User: What surface does this nanobody cover on its target, a Corynebacterium DUF4192 family protein?

Target: MTTELAKGYEHYLDRIARGEVTTTKFDQPALEQLAEYVAHTECRDLFFDRTPNKLEGQAWETIASQADSAHVRANAWCLAAFHTTEHKTIPHYIAMAQRAVPDHSLANMMSRIYEIATPYGFAHALARGGRSARELFEGRGFVLGLPTVTS

Starting nanobody: QVQLQESGGGLVQAGGSLRLSCAASGQTSSIDVVGWFRQAPGKEREFVALIFLEFGVTYYADSVQGRFTISRDNAETTVYLQMNSLKPEDTAVYYCAANLKGSTTKALEFDYWGQGTQVTVSS

Predicted complex (target, then binder):
Amino acid sequence: MTTELAKGYEHYLDRIARGEVTTTKFDQPALEQLAEYVAHTECRDLFFDRTPNKLEGQAWETIASQADSAHVRANAWCLAAFHTTEHKTIPHYIAMAQRAVPDHSLANMMSRIYEIATPYGFAHALARGGRSARELFEGRGFVLGLPTVTS
Amino acid sequence: QVQLQESGGGLVQAGGSLRLSCAASGQTSSIDVVGWFRQAPGKEREFVALIFLEFGVTYYADSVQGRFTISRDNAETTVYLQMNSLKPEDTAVYYCAANLKGSTTKALEFDYWGQGTQVTVSS
């Protein structure tokens, strides 16, 4: 994945977060391409370098409920957990990820953080992990090979 | 099986710094999380810091946030605890702990522990 491709999908997530995309009609091709990116650990981790946002979380919930791949569903459930504004719902999203992929490492880590963190601490730790992943990716000049979505 | 060995403890004056090391041996490629804990005389063992190796997420107890930094050597299975601005209240035996992939999901339950290293901060 090139930096330009990642920026393009971050812009779509930004539009969702600002309420510029109606919550009842997400762009299905864009969601399918996000699903393909989130299947890759490096891209998944970049998606945590954001501020939690309820509308953005709904996009990840939609991806999680419709994706064919269990690994994509689990990763998307974890991103939904990061974005929820209701701290008490985090265990539900984590459990959905663990049901999709038993022993899912990201879900297990988030479960452990949830047990000890305040709501701010939970989101802040994960966002820092995403920032660190971005800095590593951009600092190394690392290029991810992601499929081009054709429709 | 994993064995953990702490080092770097000692005596330091308040305001000073120490760097603790946690060296792992055995089946180290399976480690997914390393933590630091401490226990002062007559007190319960308390959480200090965690690092999750897969995602690089760190988390700190409030009492050490901003003063302590947990990190690791990329090529090795050594985890560090850099302790700055030390206070007499930081005096304790410091333990490193680790879990392997697929172990318990309880946040403060660890399967593997080191023997501890003493840190003493004088006024």

Advisor: A mostly helical patch, where hydrophobic M109, I113 and I116 lie alongside charged R44, D45, R112, E115 and R128. All structures and binding changes here are computed, not measured. Numbering is sequential along each chain, without an antibody scheme. Replaced residues are the binder's and their contact partners the target's. Each trial builds on the baseline, the best design so far.

User: F55 in CDR2 rests against D45, F48, M109 and G129, while the backbone of A107 in CDR3 hydrogen-bonds to R112 and E115. Is the interaction likely to be reinforced by F55→M with A107→M?

Advisor: Yes, likely reinforced, and this becomes the baseline. M55 gives up M109, and M107 loses the R112 hydrogen bond but reaches I116. That added hydrophobic contact may help, though neither replacement is tested alone.

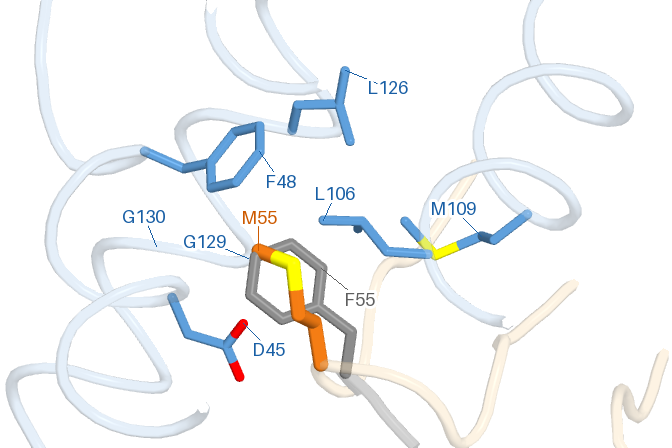
F55→M near target D45, F48 and M109, with the old side chain gray, the new orange and target residues blue. The close-ups each come from a single predicted structure, whose polar contacts are dashed; the text counts only contacts that most of the models share.

User: M55 touches D45, F48 and G129, and M107 touches R112, E115 and I116. Is my colleague right that M55→Y with M107→L binds more poorly?

Advisor: Yes, predicted binding is far poorer, with no reliable placement of the nanobody. One or both sites may prefer methionine's flexibility.

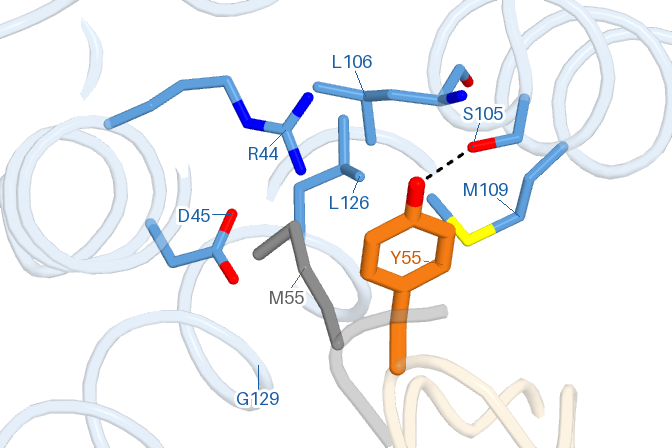
M55→Y near target D45 and M109.

User: D32 in CDR1 has no steady partner. If I introduce D32→Q and revert M55→F beside target F48, does binding go down?

Advisor: Yes, it is predicted to drop sharply. Q32 grazes the target and F55 adds M109, L126 and G130, but binder E54 loses L106 and M109. These contacts don't readily explain so large a fall.

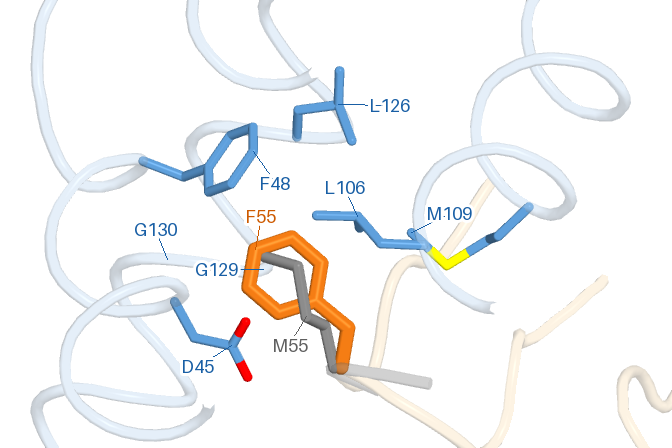
M55→F near target F48, M109 and L126.

User: V57 in CDR2 sits against M109, I113 and A125, and M107 against I116. Does V57→N with M107→H bind more tightly than the baseline?

Advisor: No, far less tightly in the prediction, which settles on no dependable pose. Both put polar groups against hydrophobic surface, a plausible cost.

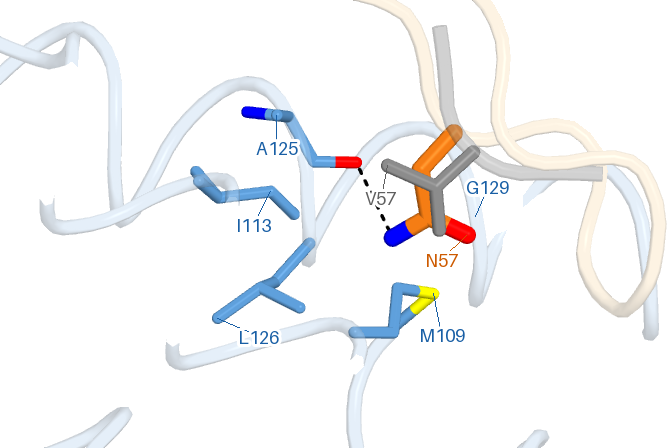
V57→N near target M109, I113 and A125.

User: E54 forms a salt bridge with R44 but lies near the like-charged D45, and L108 touches I116. Are E54→H and L108→N likely to reinforce the interaction?

Advisor: No, they likely undermine it. H54 hydrogen-bonds to R44, and N108 makes no lasting contact. Losing the charge pair or the leucine's packing may outweigh any relief from repulsion.

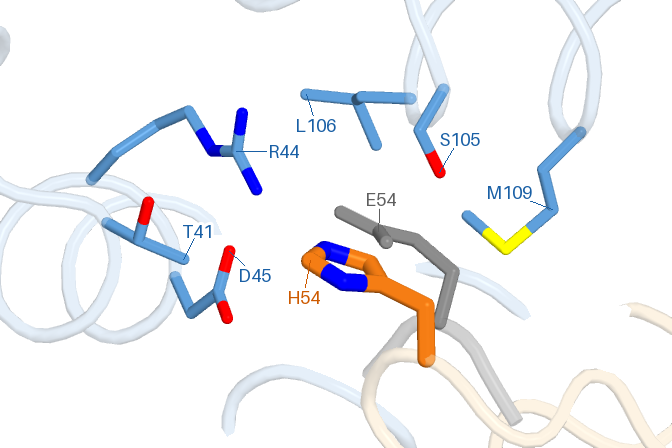
E54→H near target R44 and D45.

User: F52 in CDR2 lies against M109, R112 and I113, while E54 pairs with R44. My colleague thinks F52→S with E54→S binds more poorly. Is that true?

Advisor: Yes, far more poorly by prediction, and no convincing complex emerges. Serine is probably too small to replace either the ring's packing or the glutamate's reach.

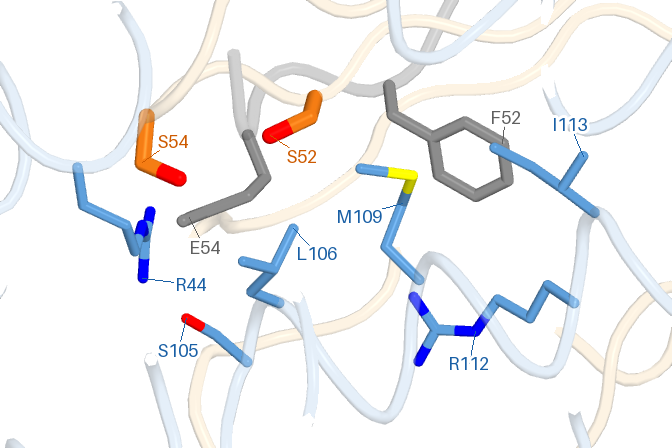
F52→S and E54→S near target R44, M109 and I113.

User: In CDR3, N99 only brushes R112, and D111 has no steady partner. If I introduce N99→Q and D111→E, does binding go down?

Advisor: No, predicted binding goes up, and both join the baseline. Q99 hydrogen-bonds to R112, while E111 stays unengaged. Glutamine's extra reach is a plausible, though unisolated, cause.

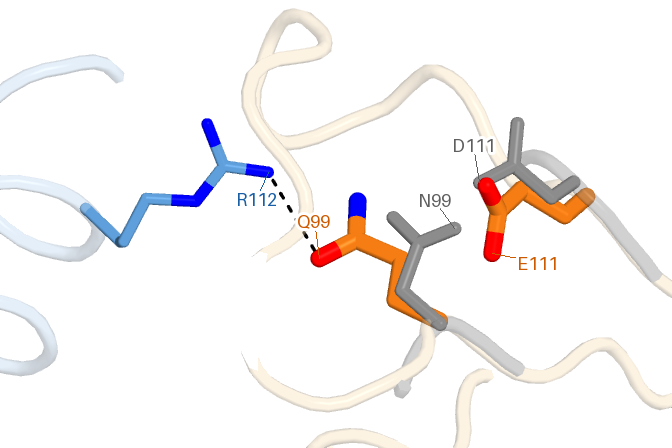
N99→Q and D111→E with target R112.

User: V57 touches M109, I113 and A125, and T58 hydrogen-bonds to R128. Does V57→Y with T58→D bind more tightly?

Advisor: Yes, far more tightly as modelled, making this the baseline. Y57 hydrogen-bonds to D45 and lies against M109, L126 and G129. D58 makes a salt bridge and a backbone hydrogen bond with R128. Binder M55 shifts toward target S105 and L106, and binder E54 loses its R44 bridge. The ring's reach and the new charge pair may both contribute.

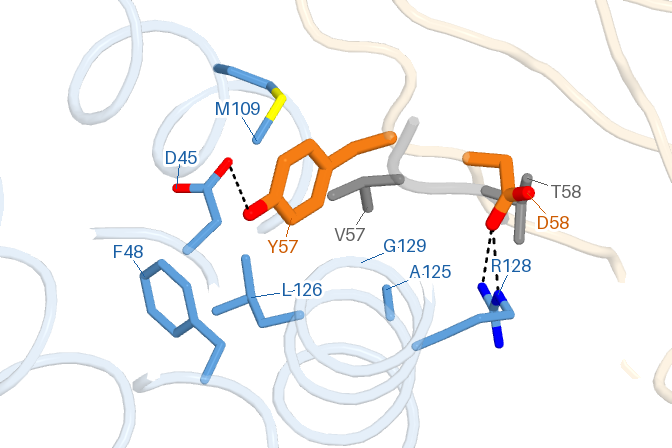
V57→Y and T58→D near target D45, M109 and R128.

User: M55 now touches S105, L106 and M109, and Y57 bonds to D45. Is the interaction likely to be reinforced by M55→Y with Y57→V?

Advisor: No, likely undermined. Y55 hydrogen-bonds to S105 and the L106 backbone, but V57 retreats to M109, I113 and A125. The new bonds apparently cannot make up for removing Y57.

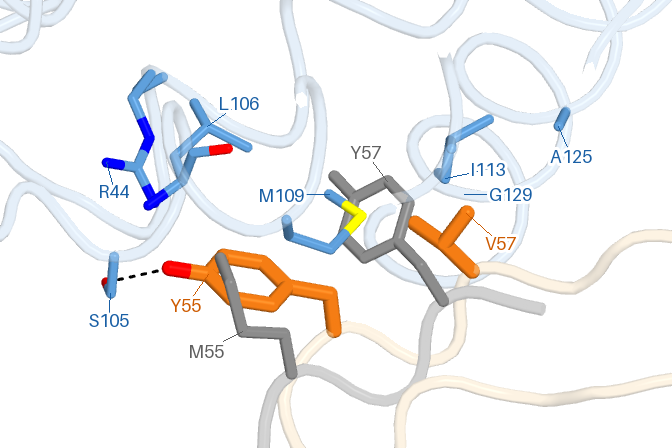
M55→Y and Y57→V near target S105, L106 and M109.

User: D58 pairs with R128, while S103 in CDR3 has no stable contact. Does D58→P with S103→N bind more poorly, as my colleague believes?

Advisor: Yes, the prediction agrees. P58 merely leans on R128, and N103 remains unengaged. Proline lacks both the charge and a backbone NH, which probably costs more than a new bridge between binder D32 and target R112 returns.

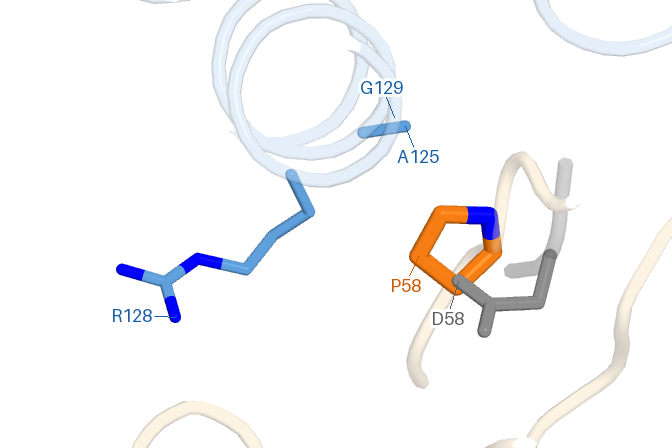
D58→P near target R128.

User: Y57 reaches D45, and M107's backbone bonds to E115. So if I introduce Y57→V and M107→V, does binding go down?

Advisor: Yes, a large drop is predicted. V57 loses D45, L126 and G129, and V107 loses E115, although binder E54 regains its R44 bridge. Valine seems too short at one or both sites.

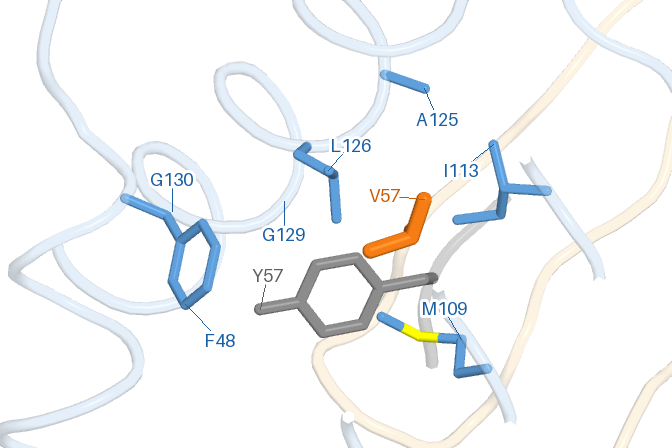
Y57→V near target M109, L126 and G129.

User: In CDR3, T105's backbone hydrogen-bonds to R112, and L108 touches I116. Does T105→E with L108→V bind more tightly?

Advisor: No, it is expected to bind less tightly. Neither new residue holds a contact, which probably explains the decline, even though binder D32 pairs with target R112.

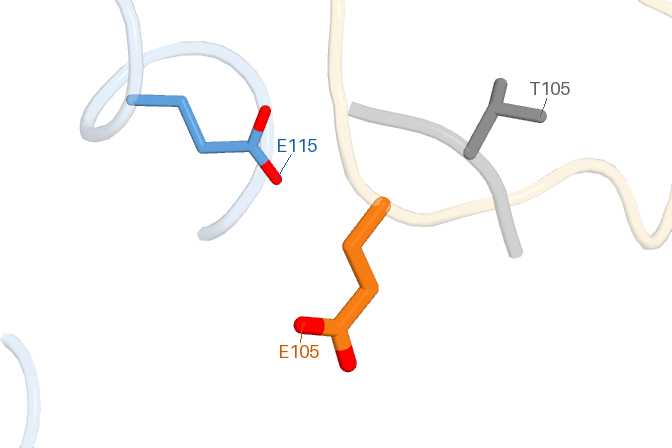
T105→E near target E115, with the old binder laid onto the new pose.

User: F52 covers M109, R112 and I113, and M107 covers R112, E115 and I116. Are F52→L and M107→F likely to reinforce the interaction?

Advisor: No, they likely undermine it severely, leaving no trustworthy pose. Both sites stay hydrophobic, so shape probably matters too.

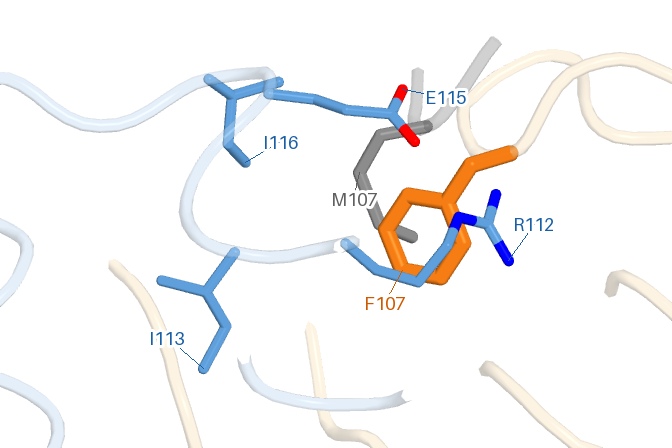
M107→F near target R112, E115 and I116, with the variant laid onto the earlier pose.

User: Y59 in CDR2 touches I116, A117 and G121, and M107 also meets I116. My colleague expects Y59→G with M107→S to bind more poorly. What is your opinion?

Advisor: Predicted binding is indeed much poorer, and the nanobody's position becomes uncertain. Shrinking both side chains presumably strips away the packing around target I116.

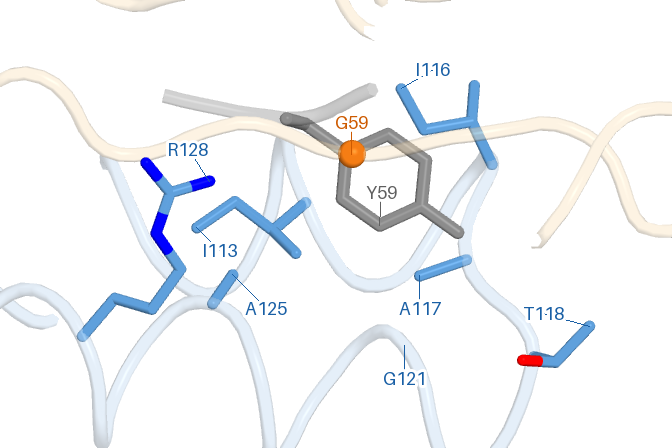
Y59→G near target I116, A117 and G121.

User: L50 in CDR2 just grazes I116, and Y57 bonds to D45. If I introduce L50→W and Y57→K, does binding go down?

Advisor: Yes, computed binding falls steeply, without a reliable pose. Tryptophan may crowd the interface, and lysine, though complementary to target D45 in charge, may pack less well than a ring.

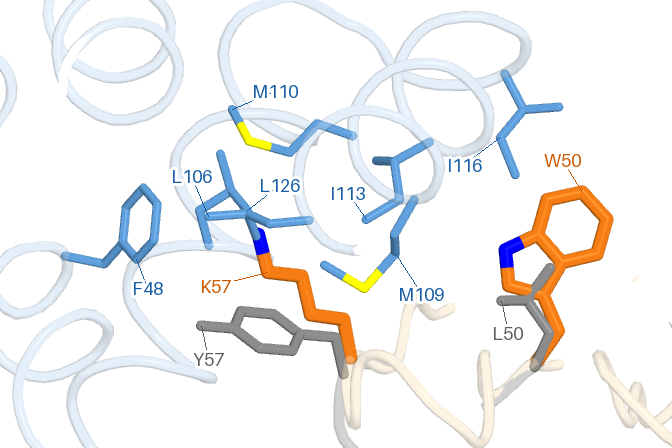
L50→W and Y57→K near target M109, I116 and L126, with the variant laid onto the earlier pose.

User: D32 lacks a steady partner, while F52 meets M109, R112 and I113. Does D32→L with F52→I bind more tightly?

Advisor: No, far less tightly by prediction, with no clear binding arrangement. Branched isoleucine may substitute poorly for a flat ring, though losing the aspartate could also matter.

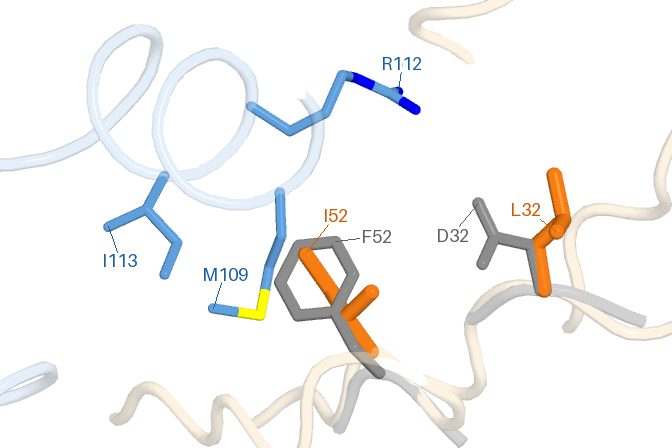
D32→L and F52→I near target M109, R112 and I113, with the variant laid onto the earlier pose.

User: L50 skims I116, and Y59 lies over I116, A117 and G121. Is the interaction likely to be reinforced by L50→F with Y59→H?

Advisor: No, likely greatly undermined, and no credible pose remains. Phenylalanine may be too bulky, or histidine too small and polar.

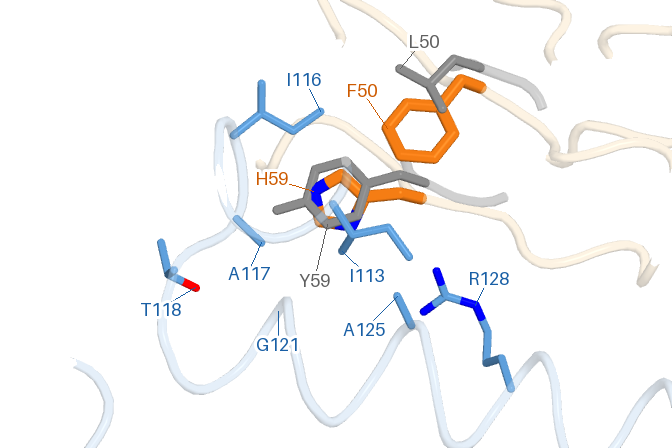
L50→F and Y59→H near target I116, A117 and G121.

User: Which design is best overall?

Advisor: The one carrying F55→M, V57→Y, T58→D, N99→Q, A107→M and D111→E. It has a confidently modelled interface and is predicted to bind far better than the start.

Final nanobody: QVQLQESGGGLVQAGGSLRLSCAASGQTSSIDVVGWFRQAPGKEREFVALIFLEMGYDYYADSVQGRFTISRDNAETTVYLQMNSLKPEDTAVYYCAAQLKGSTTKMLEFEYWGQGTQVTVSS

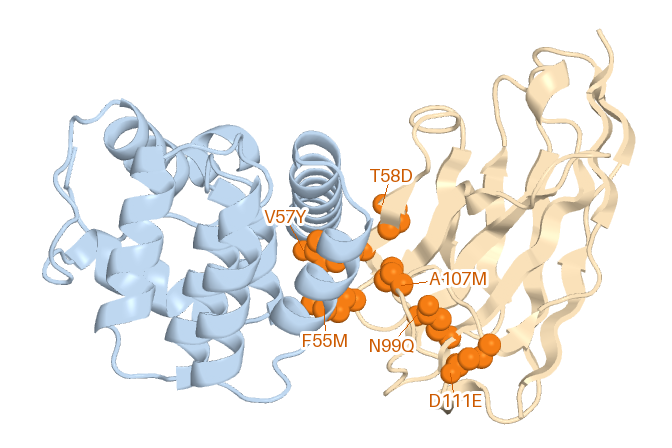
The final complex, with the target pale blue, the binder pale orange and side chains that differ from the start as orange spheres.

User: What does this target want from a binder?

Advisor: The predictions favor an aromatic CDR2: F52 against target M109 and I113, Y57 spanning target M109 and D45, and Y59 over target I116 and A117. Beside them, they favor flexible M55 against target L106 and acidic D58 facing target R128. In CDR3, they favor hydrogen bonds to target R112 from Q99 and the T105 backbone, with the long hydrophobic side chains of M107 and L108 on target I116.

They disfavor small or aliphatic residues at binder position 52, losing tyrosine at 57 or 59, proline at 58, aromatic bulk at 50, and replacing M107 or shortening L108. Because the replacements come in pairs, each single-position preference remains an inference.